The starting design is an 81-residue helical minibinder set against an HTH arsR-type domain-containing protein from a Chloroflexota bacterium.

Target: MVGGKLSDDLERAVSALHDPTRRAILLDFYMTGAERTVDDVAKAARVHRTVAFSHLERLAALGYLSTSQLRGKSGKPAKLYRLTARPIELSYPMRRFELLAALLATSLKEFGNKGIQVARETGRHYGAGLVNRPATSVQDAFGQIAELGSDYSLEPNDLVVARNCIFREACRQNPEVVSQVHAGLLEGALQQAGLNCQVQPKECHGAGCSFHVVGSSVEALQPAS

Starting binder: GKKREIRILIRIFVESFSTAFGGDVDVVSRLKSLLESNDFNADTIIRFVFKNFGMSRTERIIVELSIFIFFRLRQDLKADE

Co-folded model of the target and the binder:
Amino acid sequence: MVGGKLSDDLERAVSALHDPTRRAILLDFYMTGAERTVDDVAKAARVHRTVAFSHLERLAALGYLSTSQLRGKSGKPAKLYRLTARPIELSYPMRRFELLAALLATSLKEFGNKGIQVARETGRHYGAGLVNRPATSVQDAFGQIAELGSDYSLEPNDLVVARNCIFREACRQNPEVVSQVHAGLLEGALQQAGLNCQVQPKECHGAGCSFHVVGSSVEALQPAS
Amino acid sequence: GKKREIRILIRIFVESFSTAFGGDVDVVSRLKSLLESNDFNADTIIRFVFKNFGMSRTERIIVELSIFIFFRLRQDLKADE
């Protein structure tokens, strides 16, 4: 029988995904990035409030959701659920490719600015290779790089926010190097999609990363309305 | 020197792959040999890794980036001679 940690991760993922309603609820958090009350979830999943509460509390107990208290406008505080940094992992035997990225990022710092430059330039070339046609909108550009595994959105002040980032673990350990790789990926992809821009990292936390997009095409990045 | 830096780079990549993949000594030894040879390009190394390990799309991106970074940095180190 396999060890406790490996078995725990697999068993946790199976428990979260076994029930179709619980699975849909959890994946909605991943797809939207939303913070939701029990009532929000009950409405979205088309189930009774007590059913939604049970699923949410189980997902929180499994470590996929965390809670905070929303101070209500009209009465008692409401519990607010949001996604944690815990990935859904269904691999056996366990593979630690995120660990590989973190170890390489740490080691590339031994080469100083040269390592960071190489990492950023490599990211730019790789990102350009993901795009095969000019984008017709910001949503189209993000759609062409969706297979990168991060959910991108454009926020006010020319800010791009990445959720569910594939570099999450590596960035936590080495934000300086990894944020430059990610910025390069975005820059290369956006430039190949037809935007005359540069991308610079702003913040990189475990919950997500953000980037400044600057250049003559920045106005074209406005969200579609 | 450049020879020392390239040996450090190879060591870093081999140790990182060994740590990530665990204890498959034969695969790690073969990877080291491929990286030490100047006869192989990035695509050859990438195909070797994909052939010997099942990977999701996310894992492929990380591995490909790592290997491209290795080859680009090695190239830059040689050019500084």

The binder lays its first and fourth helices across a largely helical, hydrophobic site. The first follows the target's Leu100, Leu103, Leu104, Ser107 and Phe111. The fourth runs from the target's Glu147 and Ile166, past Tyr126 and Thr122, to Val118 and Phe111.

Every structure and statement about binding here comes from computation, not experiment. Each mutant is built on and compared with the reference, the best design up to that point. All replacements are in the binder.

## Mutant 1

In F21M/R57K/E59Q/L65F, the original Arg57 forms a salt bridge with target Glu147, Glu59 touches Phe97, and Leu65 sits against Thr122, Tyr126 and Leu185. Phe21 has no consistent partner. The mutant is expected to be a much weaker binder, with no reliable pose. A ring at 65 may crowd the site, though the replacements cannot be separated.

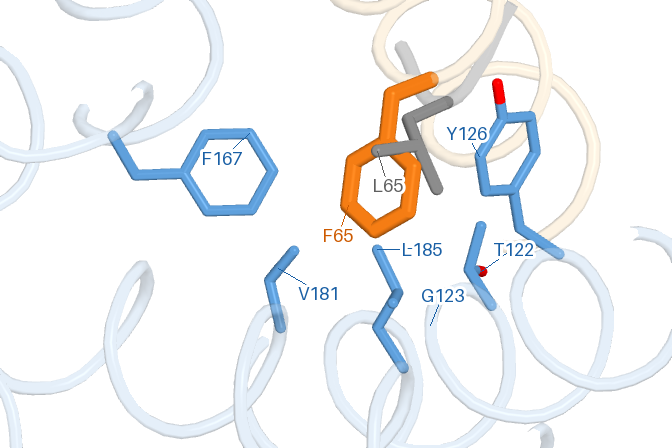
L65F near target Thr122, Tyr126 and Leu185, with the old side chain gray, the new one orange and target residues blue. The close-ups each come from a single predicted structure, whose polar contacts are dashed; the discussion ignores those that don't recur across predictions.

## Mutant 2

R11D/S16A/G54P/T58K changes Ser16, on target Leu104, and Thr58, on Ile166, along with Arg11 and loop residue Gly54, which lack steady contacts. The set is computed to be favorable and becomes the reference. Ala16 touches both Leu103 and Leu104, Lys58 adds Phe97, and the Pro54 backbone hydrogen-bonds to target Arg96. Asp11 stays off the interface. Alanine plausibly suits the leucines and proline may stiffen the loop, but neither is tested alone.

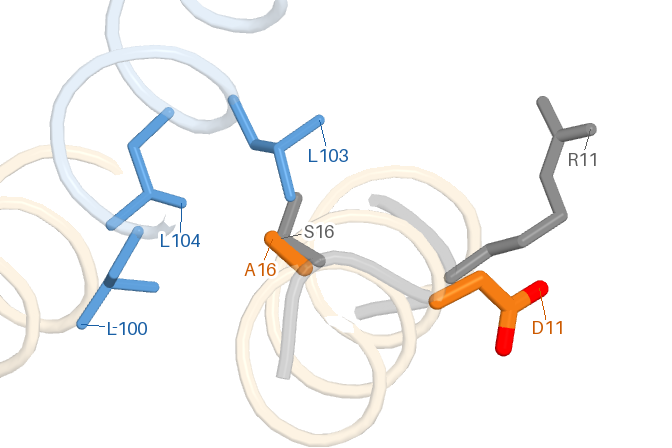
S16A and R11D, with target Leu100, Leu103 and Leu104.

## Mutant 3

F21W/P54R/I62F/L65Y replaces that proline and alters Phe21, now on target Arg96 and Leu100. Ile62 lies among Phe97, Leu100, Ala101, Ile166 and Phe167, and Leu65 against Tyr126, Phe167 and Leu185. A far weaker binder is expected, and no trustworthy complex emerges. The larger aromatics may overfill an already close fit.

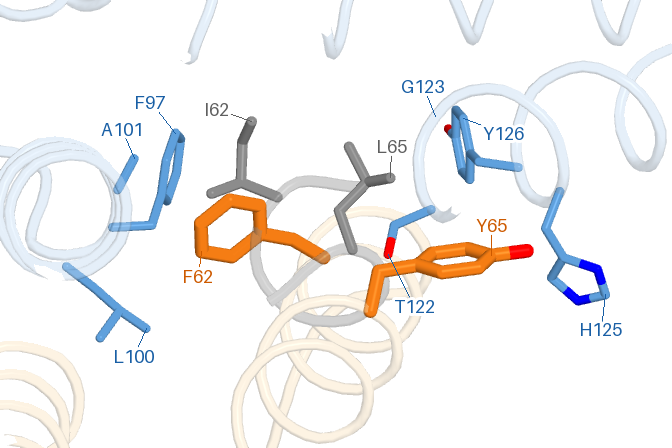
I62F and L65Y near target Phe97, Leu100, Ala101 and Tyr126.

## Mutant 4

S66M alters a serine that only grazes target Leu100 and Leu104. The mutant is expected to be a stronger binder and takes over as the reference. Met66 rests on Leu104. Here the credit belongs to one replacement: a flexible, nonpolar chain probably fills space that the small hydroxyl side chain left open.

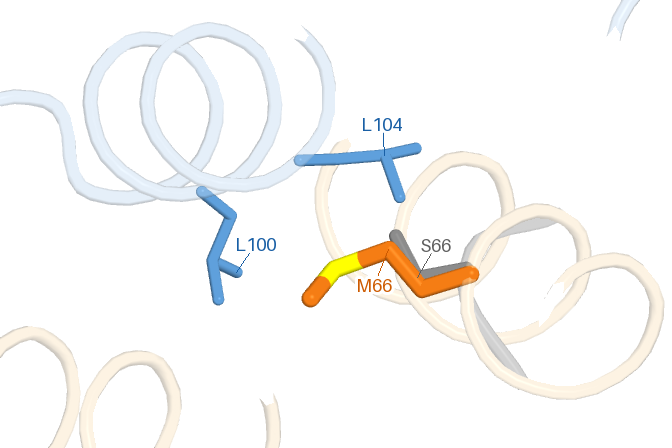
S66M beside target Leu100 and Leu104.

## Mutant 5

Before T19E/E59Q/I69L/D80Y, Thr19 touches target Leu103, Glu59 meets Arg96 and Phe97, Ile69 contacts Leu108, Ala119 and Thr122, and Asp80 pairs with Lys114. The combination is computed to be strongly unfavorable, leaving the pose uncertain. Removing acids beside basic target residues, while adding one beside a leucine, could explain it.

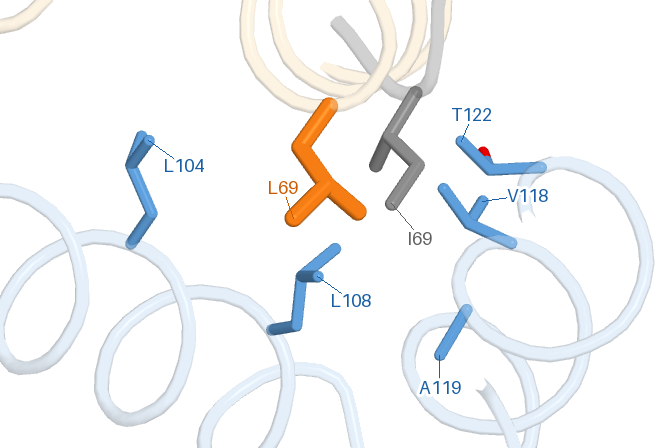
I69L among target Leu108, Ala119 and Thr122.

## Mutant 6

R57H/L65Y/R72M/D76H involves Arg57's salt bridge to target Glu147, Leu65's seat by Tyr126 and Phe167, Arg72's contact with Val118, and Asp76, which brushes Lys114 and Val118. This is expected to be a much weaker binder, and it cannot be placed with confidence. Histidine is a poor substitute for arginine's reach and charge, and bulk at 65 is again a suspect.

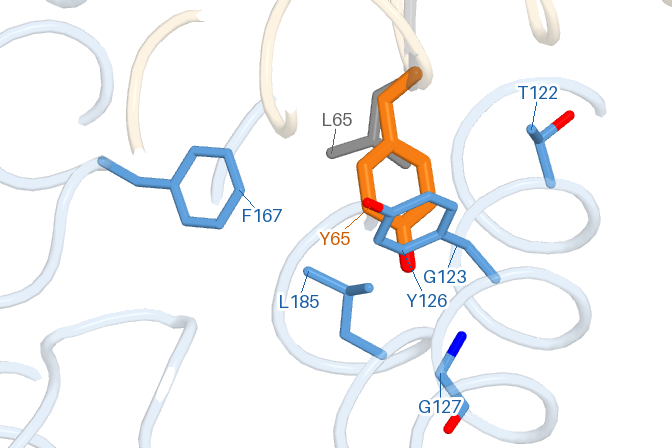
L65Y laid onto the reference pose, near target Tyr126, Phe167 and Leu185.

## Mutant 7

With I12Q/I62L/L73T/D76A, the outgoing Ile12 touches target Ser107, Ile62 touches Phe97, Leu100 and Ala101, and Leu73 touches Phe111, Lys114 and Val118. Asp76 is marginal. The replacements are computed to be unfavorable.

Gln12 keeps Ser107, Ala76 meets Lys114, and Leu62 trades Leu100 for Glu98, Ile166 and Phe167. Thr73 reaches only Leu108, and the binder's Arg72 loses Val118. Contacts around target Phe97 rearrange too, but thinner hydrophobic cover over Phe111 and Val118 is a likely cost.

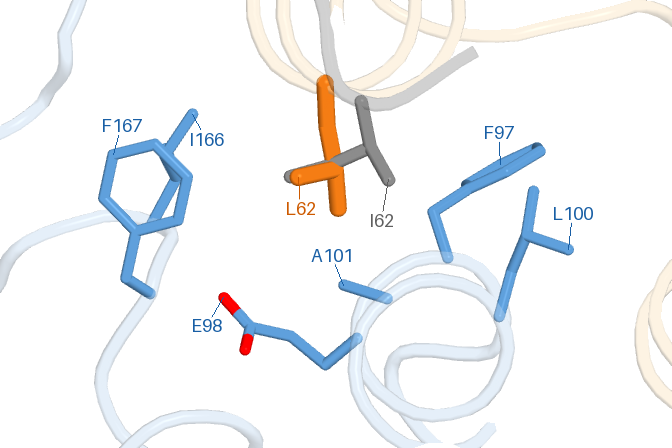
I62L among target Phe97, Glu98, Ala101, Ile166 and Phe167.

## Mutant 8

R57E/L73I/D76S/L77I reverses the charge paired with target Glu147. It also changes Leu73 and Leu77, both on Phe111, and the peripheral Asp76. The expectation is a far weaker binder, without a dependable pose. Glu57 would face another acid, and β-branched isoleucines may fit Phe111 less well.

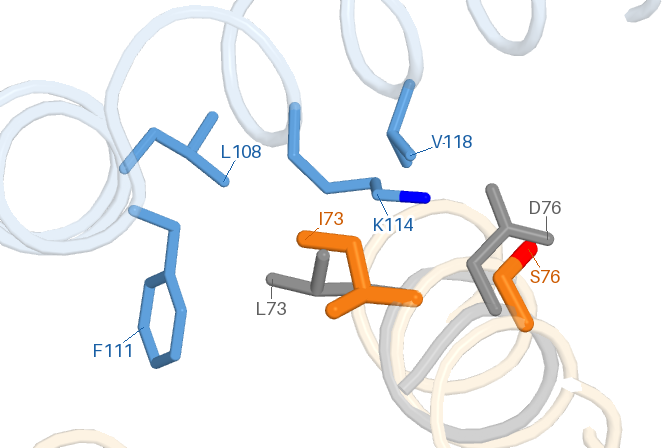
L73I and D76S laid onto the reference pose, near target Phe111, Lys114 and Val118.

## Mutant 9

T19I/A20L/E64D/I69A changes Thr19 and Ala20, on target Leu103 and Leu100 respectively, Glu64, which hydrogen-bonds to Tyr126, and Ile69, on Leu108, Ala119 and Thr122. Together they are computed to be highly unfavorable, and the binder finds no convincing position. Leucine may be too large at 20, and aspartate too short to reach the tyrosine.

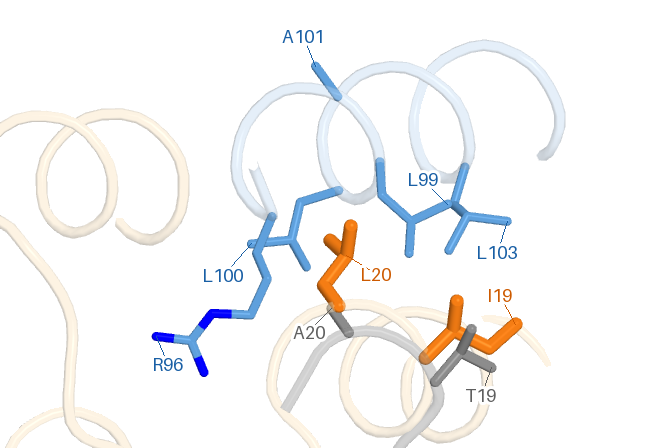
A20L and T19I laid onto the reference pose, by target Leu100 and Leu103.

## Mutant 10

In L9F/K58F/I62M/D80E, Leu9 starts on target Phe111, Lys58 on Phe97 and Ile166, and Ile62 on Phe97, Leu100 and Ala101. Asp80 forms a salt bridge with Lys114. The mutant is expected to be a much weaker binder, with its placement unresolved. The new rings may not fit, though no contacts are available to show it.

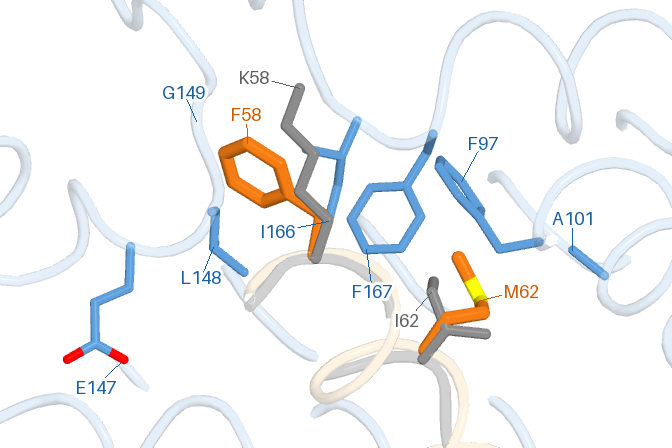
K58F and I62M near target Phe97, Ala101, Ile166 and Phe167.

## Mutant 11

F13L/S29D/I69A shortens Phe13, on target Leu104, and Ile69, on Leu108, Ala119 and Thr122. Ser29, in the second helix, has no regular partner. The result is computed to be unfavorable. Leu13 loses steady contact, Asp29 makes none, Ala69 retains Leu108 and Thr122, and the binder's Leu65 leaves Leu185. Losing the ring at 13 is a plausible cause.

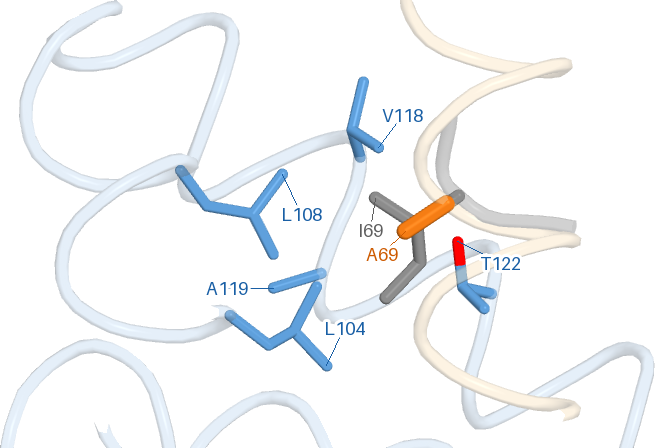
I69A with target Leu108, Ala119 and Thr122.

## Mutant 12

L9I/T19F/I69V acts on Leu9, against target Phe111, Thr19, against Leu103, and the same Ile69. A far weaker binder is expected. Ile9 keeps Phe111, Val69 touches Leu104, Leu108, Val118 and Thr122, and Leu65 again loses Leu185. Phe19 leaves Leu103 for the target's Val14, Leu17 and Leu99. That ring may disturb how the first helix sits, but the contacts alone do not explain so large a drop.

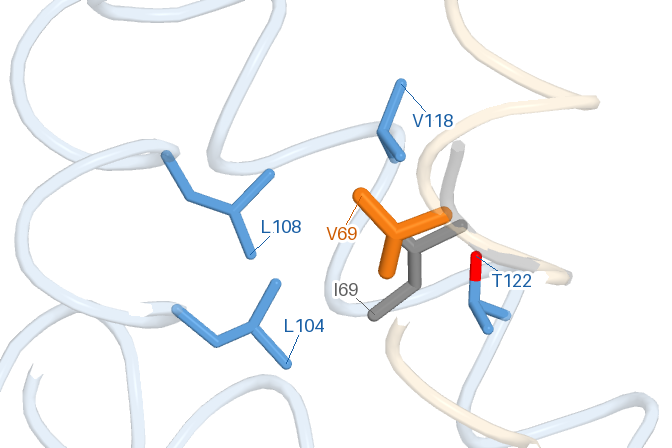
I69V near target Leu104, Leu108, Val118 and Thr122, with the old binder laid onto the new pose.

## Mutant 13

E5K/G23E/I69A changes Glu5, which skims target Phe111, Gly23, a loop residue with no lasting contact, and Ile69, on Leu108, Ala119 and Thr122. This mutant is expected to be a stronger binder and becomes the reference.

Neither Lys5 nor Glu23 holds a target contact, and Ala69 keeps only Thr122. Elsewhere, Ile12 gains target Phe111, Phe13 gains Ser107 and Glu59 gains Leu100, while Ile61 loses Ile166 and Leu65 loses Leu185. The helices may settle differently, but I69A also appears in mutants 9 and 11, so alanine cannot simply take the credit.

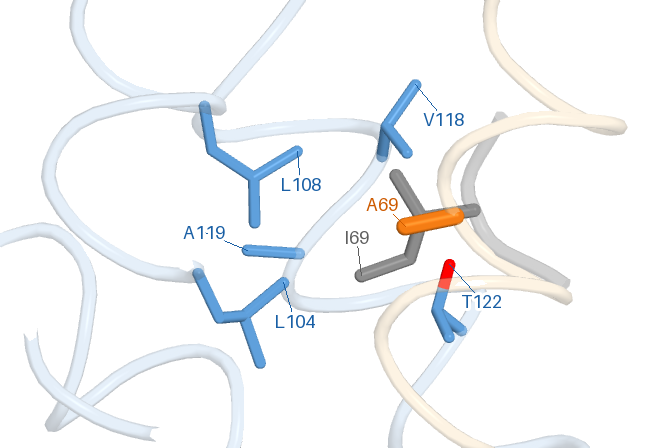
I69A with target Leu108, Val118, Ala119 and Thr122.

## Mutant 14

E15D/F21M/R57L/E64I replaces Phe21, on target Arg96 and Leu100, Arg57, on Glu147, and Glu64, hydrogen-bonded to Tyr126. Glu15 has no steady partner. The set is computed to be very unfavorable and yields no credible pose. Nonpolar chains at 57 and 64 cannot satisfy those polar partners, which may be the reason.

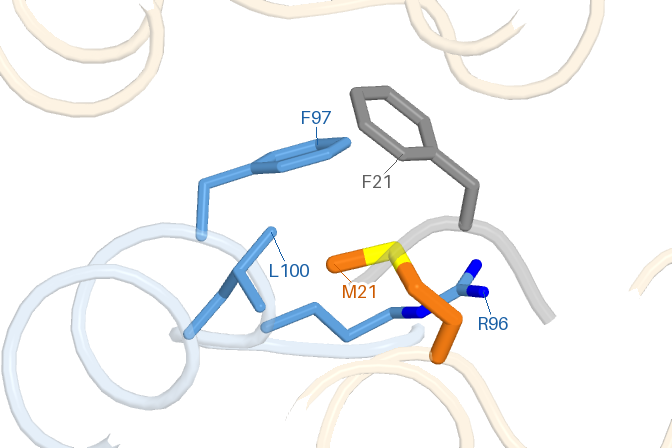
F21M near target Arg96, Phe97 and Leu100.

## Mutant 15

For V63T/L65A/A69T/R72I, Val63 begins on target Leu100, Leu65 on Tyr126 and Phe167, Ala69 on Thr122, and Arg72 along Val118, Glu121 and Thr122. It is expected to be a much weaker binder, its docking left in doubt. Ala65 may leave a cavity, while isoleucine lacks the positive charge that suits Glu121.

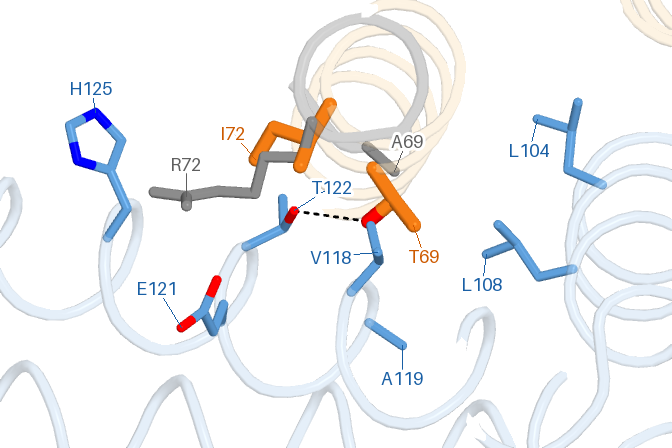
R72I and A69T near target Val118, Glu121 and Thr122.

## Mutant 16

I62L/M66Q/A69D/R72Y alters Ile62, on target Leu100, Ala101, Ile166 and Phe167, and Met66, on Leu104. Ala69 touches Thr122, and Arg72 spans Val118, Glu121 and Thr122. The replacements are computed to be strongly unfavorable, with no secure pose. Burying glutamine and a charged aspartate against this nonpolar surface is probably costly.

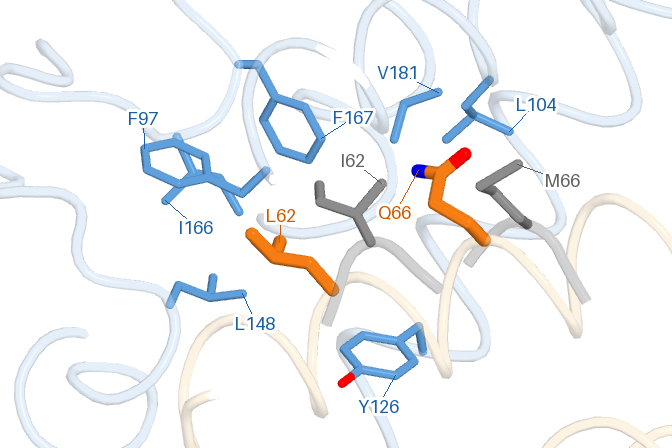
I62L and M66Q laid onto the reference pose, near target Phe97, Leu104, Ile166 and Phe167.

## The resulting design

Mutant 13 is the best overall, carrying E5K/R11D/S16A/G23E/G54P/T58K/S66M/I69A. It is expected to be a far stronger binder than the start, and its interface is confidently predicted.

Final binder: GKKRKIRILIDIFVEAFSTAFGEDVDVVSRLKSLLESNDFNADTIIRFVFKNFPMSRKERIIVELMIFAFFRLRQDLKADE

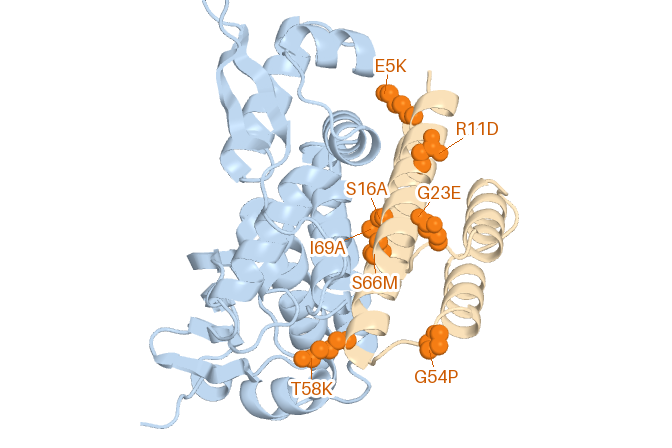
The whole final complex, with the target pale blue, the binder pale orange and side chains that differ from the start as orange spheres.

The predictions favor a closely fitted hydrophobic center. On the binder's fourth helix, Ile62 and Leu65 cover the target's Ala101, Tyr126 and Phe167, and Leu73 covers Phe111 and Val118. Methionine at 66, against Leu104, is the only individually demonstrated gain in the models. Alanine at 69 works in one combination. On the first helix, the favored pattern is Leu9, Ile12, Phe13 and Phe21, with the small Ala16, Thr19 and Ala20 facing target Leu100 and Leu103.

Around that center, the predictions favor complementary polar groups: Arg57 by target Glu147, Glu59 paired with Arg96, Glu64 bonded to Tyr126, and Arg72 by Glu121. Pro54 adds a backbone bond to Arg96, while Lys58 is accommodated despite the like charge of nearby Arg95.

They disfavor aromatics at 19, 62 or 65, polar replacements at 66 or 73, and removing the polar contacts at the rim. These cautions all come from combined replacements, so they weigh against the patterns more firmly than against any single residue.